A nanobody against a DUF4920 domain-containing protein

The surface we are looking at is made of several loops and the strands beside them, with acidic and basic side chains among hydrophobic ones. It belongs to a DUF4920 domain-containing protein from Sphingobacteriaceae, and a 113-residue nanobody covers it. All the structures and outcomes here are predicted by a model, and none comes from an experiment.

Here is the target, possibly one domain of the protein: MKRLFIFLFFLMAILHTGIAQERKAPQSAKVGVNYGQTIENKPAITVKKLESSLNTSGNFSGKVTGKVASVCKMSGCYLTLQNESGDNPIMVRFADDYTVPADLIGKNVVVQGTATVRNKENKETKQLQKAITMIADGVLVIQ

Here is the starting nanobody: EVQLVESGGGVVQPGGSLRLSCVASRIDVELYPMAWYRQTPGNQRDWLATILKKGSTKYADSVKGRFTVSRDNAKNTVYLQMNSLRPEDTALYYCRDEIDDYWGQGTLVTVSS

The two are predicted to dock like this:
Amino acid sequence: MKRLFIFLFFLMAILHTGIAQERKAPQSAKVGVNYGQTIENKPAITVKKLESSLNTSGNFSGKVTGKVASVCKMSGCYLTLQNESGDNPIMVRFADDYTVPADLIGKNVVVQGTATVRNKENKETKQLQKAITMIADGVLVIQ
Amino acid sequence: EVQLVESGGGVVQPGGSLRLSCVASRIDVELYPMAWYRQTPGNQRDWLATILKKGSTKYADSVKGRFTVSRDNAKNTVYLQMNSLRPEDTALYYCRDEIDDYWGQGTLVTVSS
Repeated sequence: MKRLFIFLFFLMAILHTGIAQERKAPQSAKVGVNYGQTIENKPAITVKKLESSLNTSGNFSGKVTGKVASVCKMSGCYLTLQNESGDNPIMVRFADDYTVPADLIGKNVVVQGTATVRNKENKETKQLQKAITMIADGVLVIQ
Repeated sequence: EVQLVESGGGVVQPGGSLRLSCVASRIDVELYPMAWYRQTPGNQRDWLATILKKGSTKYADSVKGRFTVSRDNAKNTVYLQMNSLRPEDTALYYCRDEIDDYWGQGTLVTVSS
């Protein structure tokens, strides 16, 4: 009886050890697919309005709609949004370990999370450039 | 500036094992997706494995089941455990910060009989 309980306790201790979980490939980027936390697709602001909001407050929390410019090619661990100014894509890092597929490129999405802006000097031109980063709780494909 | 320093490479026979280390400075490895790549002469760097912010992992098909990426946040170090090594695993192995595109100098692994 007592030796059987020792075996069960040792087996349960093994089951409680954290093992790194391999991440499965994400779903293809069809309209309505959600990566990360489930989010509503309304209301959202545009990337242009995000820039205006960040110029005023330095921080934003909410939903942003935009077109995906790029995805982390191999692991899908970030995406970027096209910026209408054309010079600075918005970096979108993820708040959790979800990933996004490469066929998300060119799709319109809603990104829910927080955004910040930094001014940094371009090394070649000496001009200040805005570097906008979002930490996304979730991403929803809208077209 | 961010520094990534790989170590643990060496010469090993086919079927052997090696553990590579990547010690990071001025970046917290627990906050960034960290990856391992390898390169043979005259070829592009090939992605092998990524460990994500919360510890989930992804692997290239060529190494799945043989290689394991892990990290020790207290040591600010990312590891690549390589088992069942083959001659085609001979390469220069790099650690990379996937977000900001910082690379280490690489550590050489040679698998030969």

Numbering is sequential along each chain, without an antibody scheme. At the start, the binder's CDR1 and CDR3 meet the target's Arg93, while CDR2 runs past the target's Gln21 to Arg23, Ser75 and Asp97. Each round changes the working design, our best nanobody so far, and is compared with it.

Round 1. We begin in CDR1 with p.Tyr32Asp, which is predicted to strengthen binding greatly. The tyrosine rests against the target's Arg93, whereas aspartate forms a salt bridge with it, so complementary charge probably suits this spot. In CDR3, Ile99 also reaches the target's Met91, and Asp100 pairs with the target's Lys120. We keep Asp32.

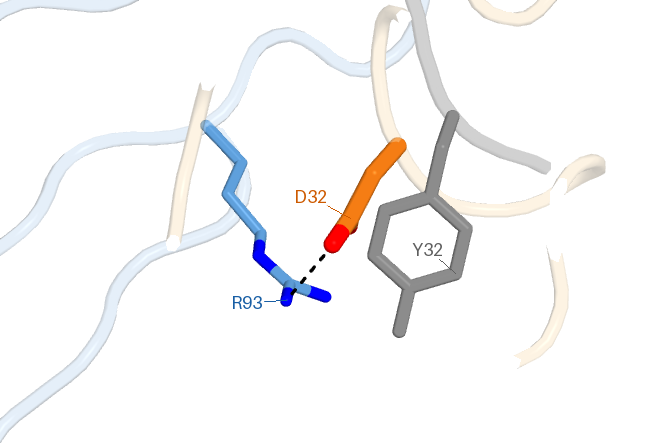
Here p.Tyr32Asp sits beside the target's Arg93, with the old side chain gray, the new one orange and target residues blue. Each close-up shows one of several predicted models, with close polar atoms joined by dashes; the text counts only contacts that most of the models share.

Round 2. Next comes p.Asp32Trp/p.Tyr59Asn, expected to hurt badly. The model cannot place this variant reliably. Tryptophan cannot preserve the salt bridge to the target's Arg93, and CDR2 loses the ring lying against the target's Glu22. Either could matter.

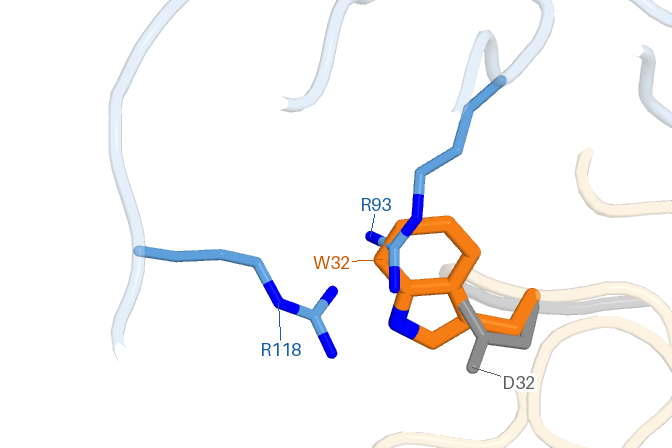
The p.Asp32Trp substitution is laid onto the earlier pose, near the target's Arg93 and Arg118.

Round 3. Within CDR2, p.Lys53Tyr/p.Thr57Asn is predicted to weaken binding sharply, and no dependable complex emerges. The original residues use their backbones, Lys53 bonding to the target's Asp97 and Thr57 to its Gln21 and Arg23. The new side chains may disturb that arrangement.

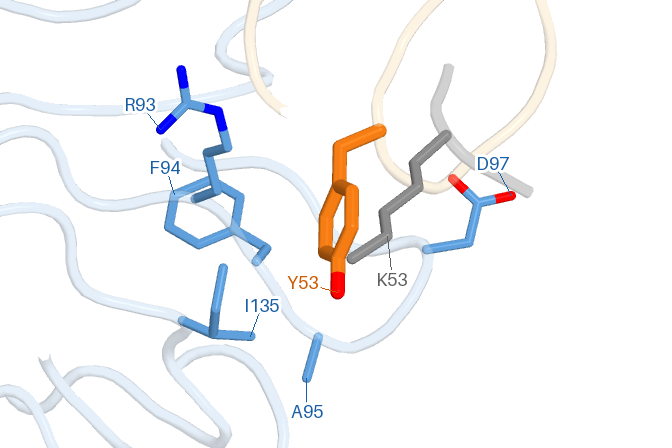
This view shows p.Lys53Tyr with the target's Phe94, Ala95 and Asp97.

Round 4. The pair p.Leu31Arg/p.Ser56Gly is expected to help. Leu31 has no steady partner at this stage, and arginine puts a positive charge near the target's Arg93. Gly56 gives up serine's side-chain hydrogen bonds to the target's Arg23 and Asp97 but keeps the backbone bond to Asp97. The binder's Leu52 and Lys53 gain contact with the target's Thr99 and Ala95, respectively, while its Asp100 leaves the target's Lys120. These contacts offer no clear explanation. Both substitutions carry forward.

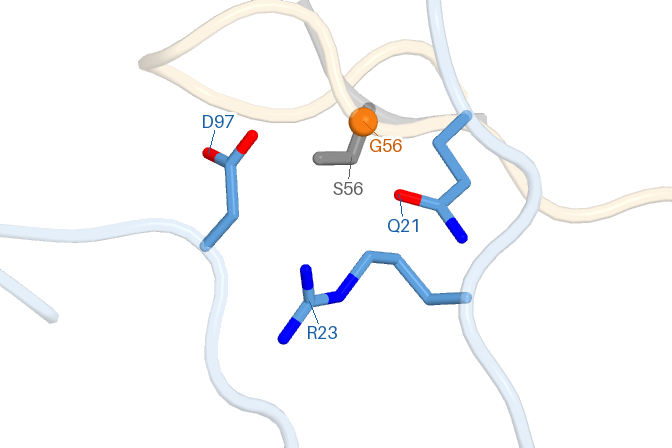
We see p.Ser56Gly beside the target's Gln21, Arg23 and Asp97.

Round 5. With p.Leu52Ser/p.Lys54Arg, binding is predicted to weaken considerably, and the nanobody's placement becomes uncertain. In the working design, Leu52 lies against the target's Asp97 and Thr99, and Lys54 against its Asp96 and Asp97. Arginine preserves the charge, so I suspect the loss of leucine's bulk, though the pair cannot settle that.

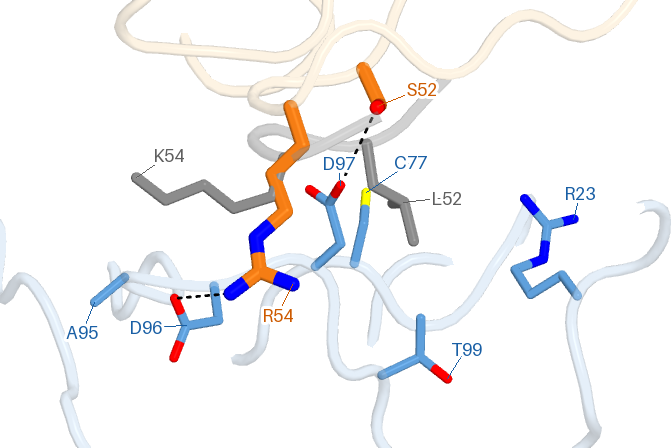
Both p.Leu52Ser and p.Lys54Arg appear with the target's Asp96, Asp97 and Thr99.

Round 6. Now take p.Thr57Ser/p.Asp100Arg, which is expected to hurt. Ser57 keeps the backbone pairing and adds a hydrogen bond to the target's Gln21. In CDR3, however, Asp100's salt bridges to the target's Arg93 and Arg118 give way to an arginine near Arg93. That charge reversal seems the likelier cause.

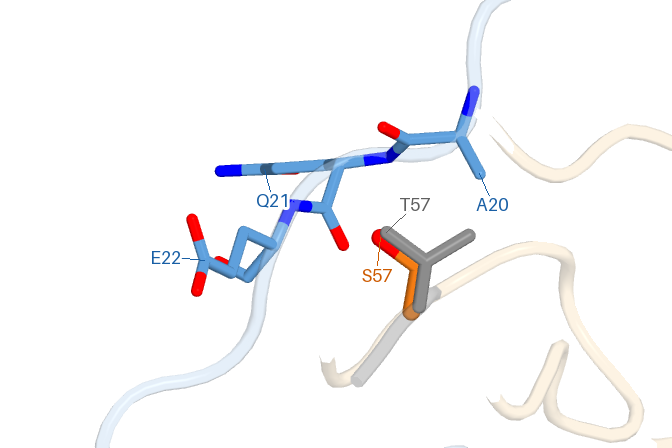
The close-up places p.Thr57Ser by the target's Ala20, Gln21 and Glu22.

Round 7. For p.Thr57Gly/p.Asp101Ala, the prediction is stronger binding. Gly57 retains the backbone pairing, and CDR3 trades an aspartate that only grazes the target's Lys123 for an alanine with no lasting contact. The binder's Ile51 and Tyr59 now reach the target's Ala20, and its Trp47 meets the target's Ser75, although Lys58 loses its hydrogen bond there. Perhaps glycine lets the chains settle closer, but neither substitution is tested alone. Both join the working design.

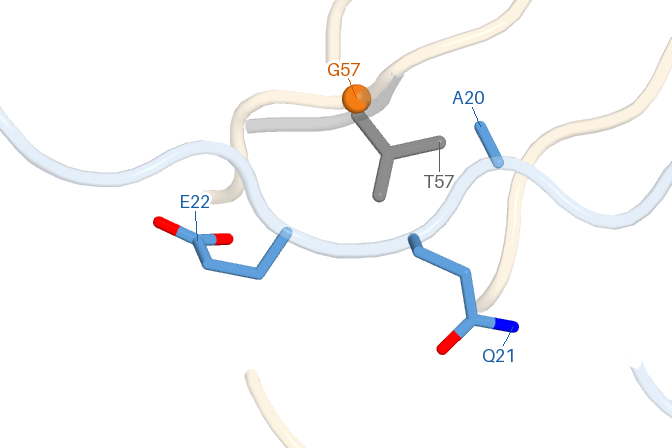
Here is p.Thr57Gly alongside the target's Ala20, Gln21 and Glu22.

Round 8. Staying in CDR2, p.Lys53Ser/p.Gly57Pro is expected to hurt severely, leaving no trustworthy pose. Proline lacks an amide hydrogen, so it plausibly disrupts the pairing with the target's Gln21 and Arg23. Serine also removes a positive charge near the target's Asp97.

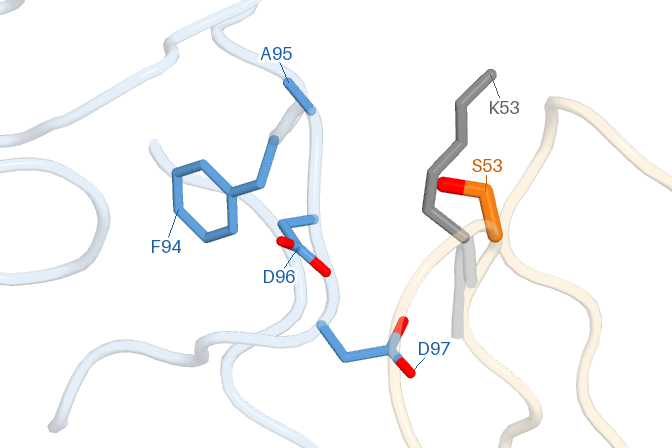
The p.Lys53Ser substitution is overlaid on the earlier pose, with the target's Phe94 through Asp97.

Round 9. On its own, p.Leu52Arg is predicted to weaken binding greatly. The model finds no convincing fit, even with the target's acidic Asp97 nearby. Leucine's snug contact with that residue and the target's Thr99 apparently matters more than an opposite charge.

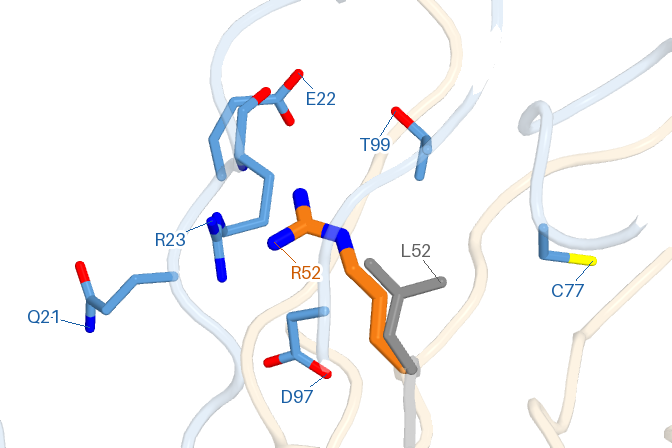
Laid onto the earlier pose, p.Leu52Arg appears with the target's Arg23, Asp97 and Thr99.

Round 10. We turn to p.Arg31Tyr/p.Thr50Leu, expected to hurt substantially. Tyr31 finds no stable partner, where arginine lies near the target's Arg93 and Arg118. In CDR2, Thr50 touches the target's Ser75, whereas the larger leucine meets its Cys77. We cannot divide the loss between them.

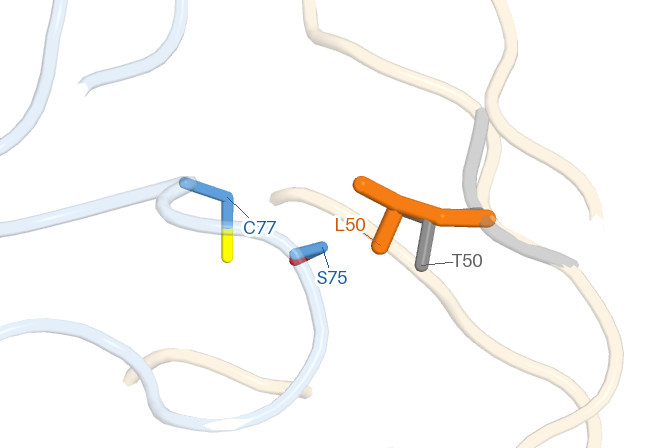
This view shows p.Thr50Leu with the target's Ser75 and Cys77.

Round 11. The single substitution p.Arg31Gly is predicted to weaken binding by a wide margin. Glycine makes no steady contact, and the binder's Tyr59 loses its backbone bond to the target's Glu22. Removing a positive charge near the target's arginines ought to relieve repulsion, so the local contacts leave this unexplained. Arg31 may support the shape of CDR1.

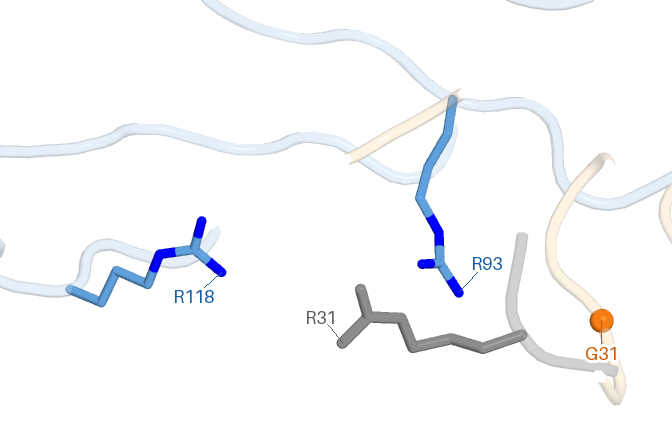
We see p.Arg31Gly near the target's Arg93 and Arg118.

Round 12. What about p.Leu52Thr? It is expected to hurt a great deal, and the complex cannot be modelled with confidence. Serine, arginine and threonine variants all fare poorly here, suggesting that leucine's size and hydrophobicity suit the space beside the target's Asp97 and Thr99.

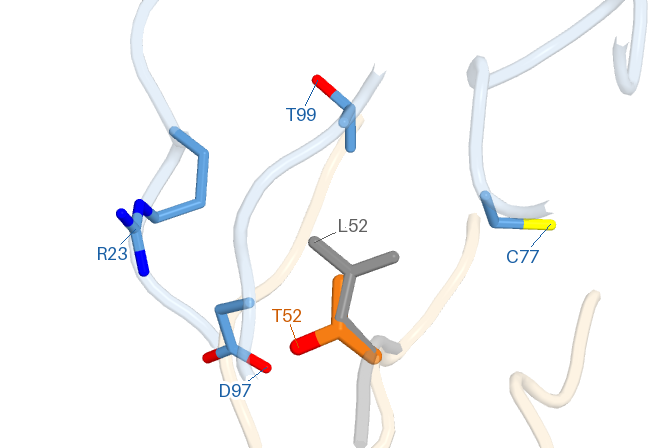
The overlay puts p.Leu52Thr on the earlier pose, near the target's Asp97 and Thr99.

Round 13. At the end of CDR2, p.Tyr59Arg is predicted to weaken binding. Tyrosine hydrogen-bonds to the target's Ala20 and Glu22 and leans on the latter. Arginine replaces this with a salt bridge to Glu22, while the binder's Lys64 loses its own. The charge pair seems merely to change hands, at the cost of the ring's contacts.

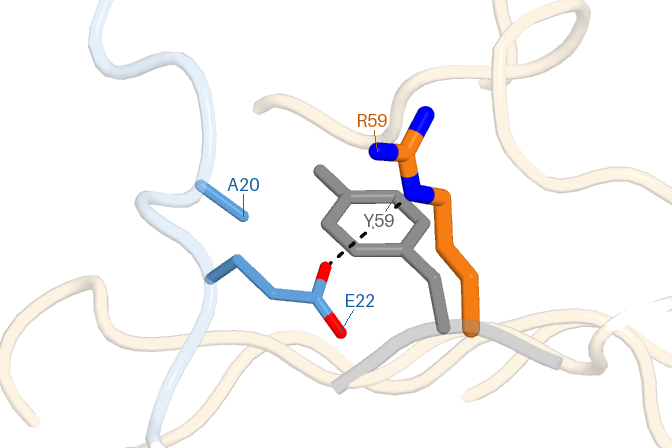
Here p.Tyr59Arg is drawn with the target's Ala20 and Glu22.

Round 14. With p.Gly55Leu, we expect a change that hurts heavily, and the pose is unreliable. The binder's Gly55 makes a backbone hydrogen bond to the target's Asp97. This turn probably needs glycine's conformational freedom, or has no room for leucine.

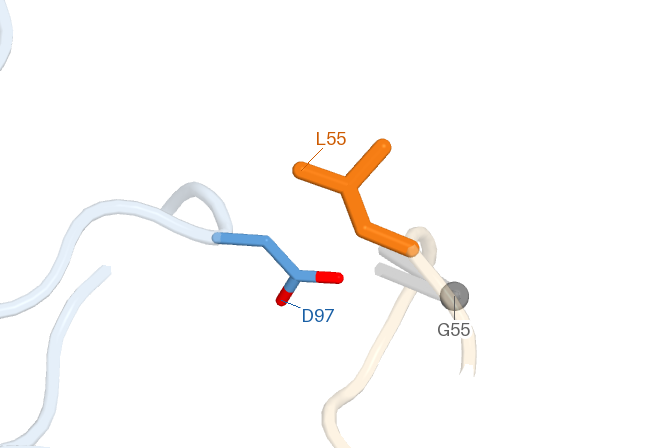
The close-up shows p.Gly55Leu beside the target's Asp97.

Round 15. Binding is predicted to weaken markedly with p.Lys54Phe/p.Lys58Ser. Phe54 keeps lysine's contacts with the target's Asp96 and Asp97, though without its charge. Ser58 only brushes the target's Ser75, where lysine lies against both Ser75 and Thr99. The binder's Asp100 also loses its bridge to the target's Arg118. Lost charge and lost reach could both contribute.

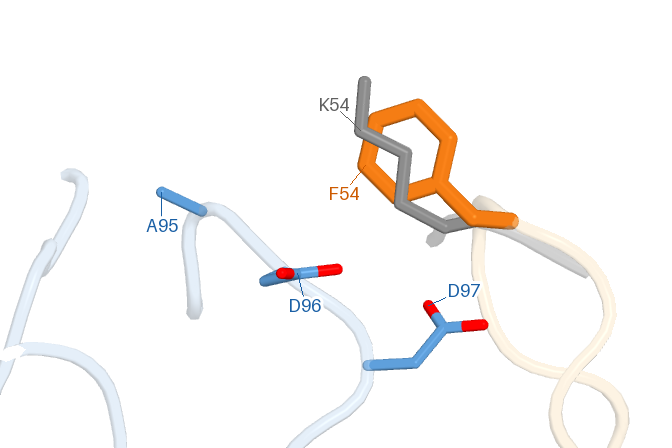
This is p.Lys54Phe with the target's Ala95, Asp96 and Asp97.

Round 16. The substitution p.Lys58Tyr is expected to hurt considerably. Tyrosine keeps lysine's partners, reaches the target's Arg23, and hydrogen-bonds to its Lys24 and Thr99. Yet the binder's Trp47 leaves the target's Ser75, and its Tyr59 loses hydrogen bonds to the target's Ala20 and Glu22. The ring may gain its contacts by displacing its neighbours.

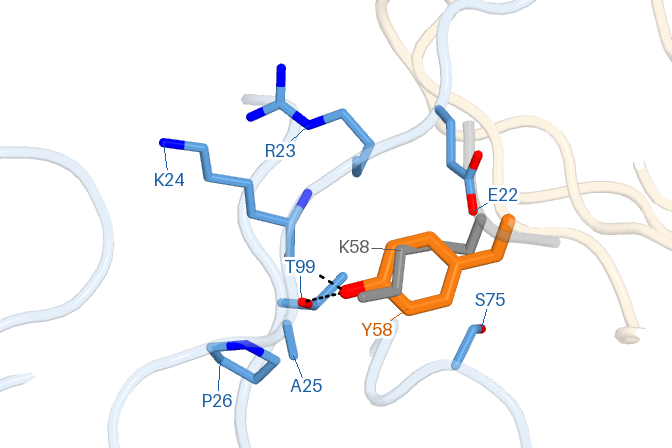
We see p.Lys58Tyr among the target's Arg23, Lys24, Ser75 and Thr99.

The best design overall is the one from round 7, carrying p.Leu31Arg/p.Tyr32Asp/p.Ser56Gly/p.Thr57Gly/p.Asp101Ala. Its interface is modelled with confidence, and it is predicted to bind far more strongly than the start.

Its sequence is: EVQLVESGGGVVQPGGSLRLSCVASRIDVERDPMAWYRQTPGNQRDWLATILKKGGGKYADSVKGRFTVSRDNAKNTVYLQMNSLRPEDTALYYCRDEIDAYWGQGTLVTVSS

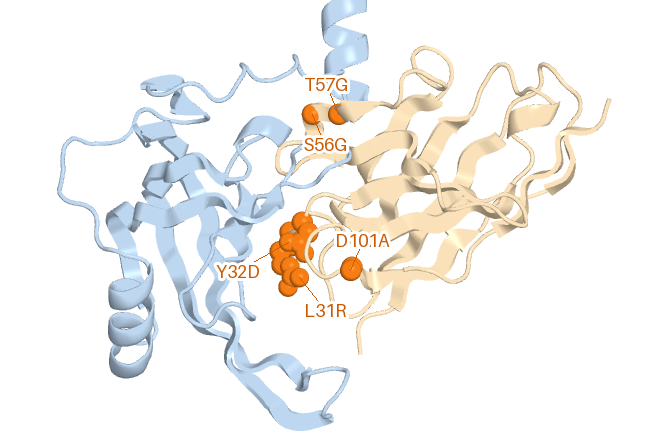
The final complex shows the target in pale blue and the binder in pale orange, with side chains that differ from the start as orange spheres.

So what does this target want? At its basic patch of Arg93, Arg118 and Lys120, the predictions favor aspartates at binder positions 32 and 100, with hydrophobic Ile99 alongside. They also prefer Arg31 to glycine, for reasons that remain unclear.

Around the target's Asp97, they favor a CDR2 turn that offers backbone hydrogen bonds, with leucine at 52, lysines retained at 53 and 54, and glycine at 55. Glycines at 56 and 57 and alanine at 101 fit too, though each arrives with another substitution. Binder position 57 pairs with the backbone of the target's Gln21 and Arg23, followed by Lys58 against the target's Ser75 and Tyr59 against its Ala20 and Glu22.

The predictions argue against polar replacements for the binder's Leu52, bulk at 55 and tyrosine at 58, and more tentatively against proline at 57 and a positive charge at 100. They favor a new contact only when the surrounding interface can accommodate it.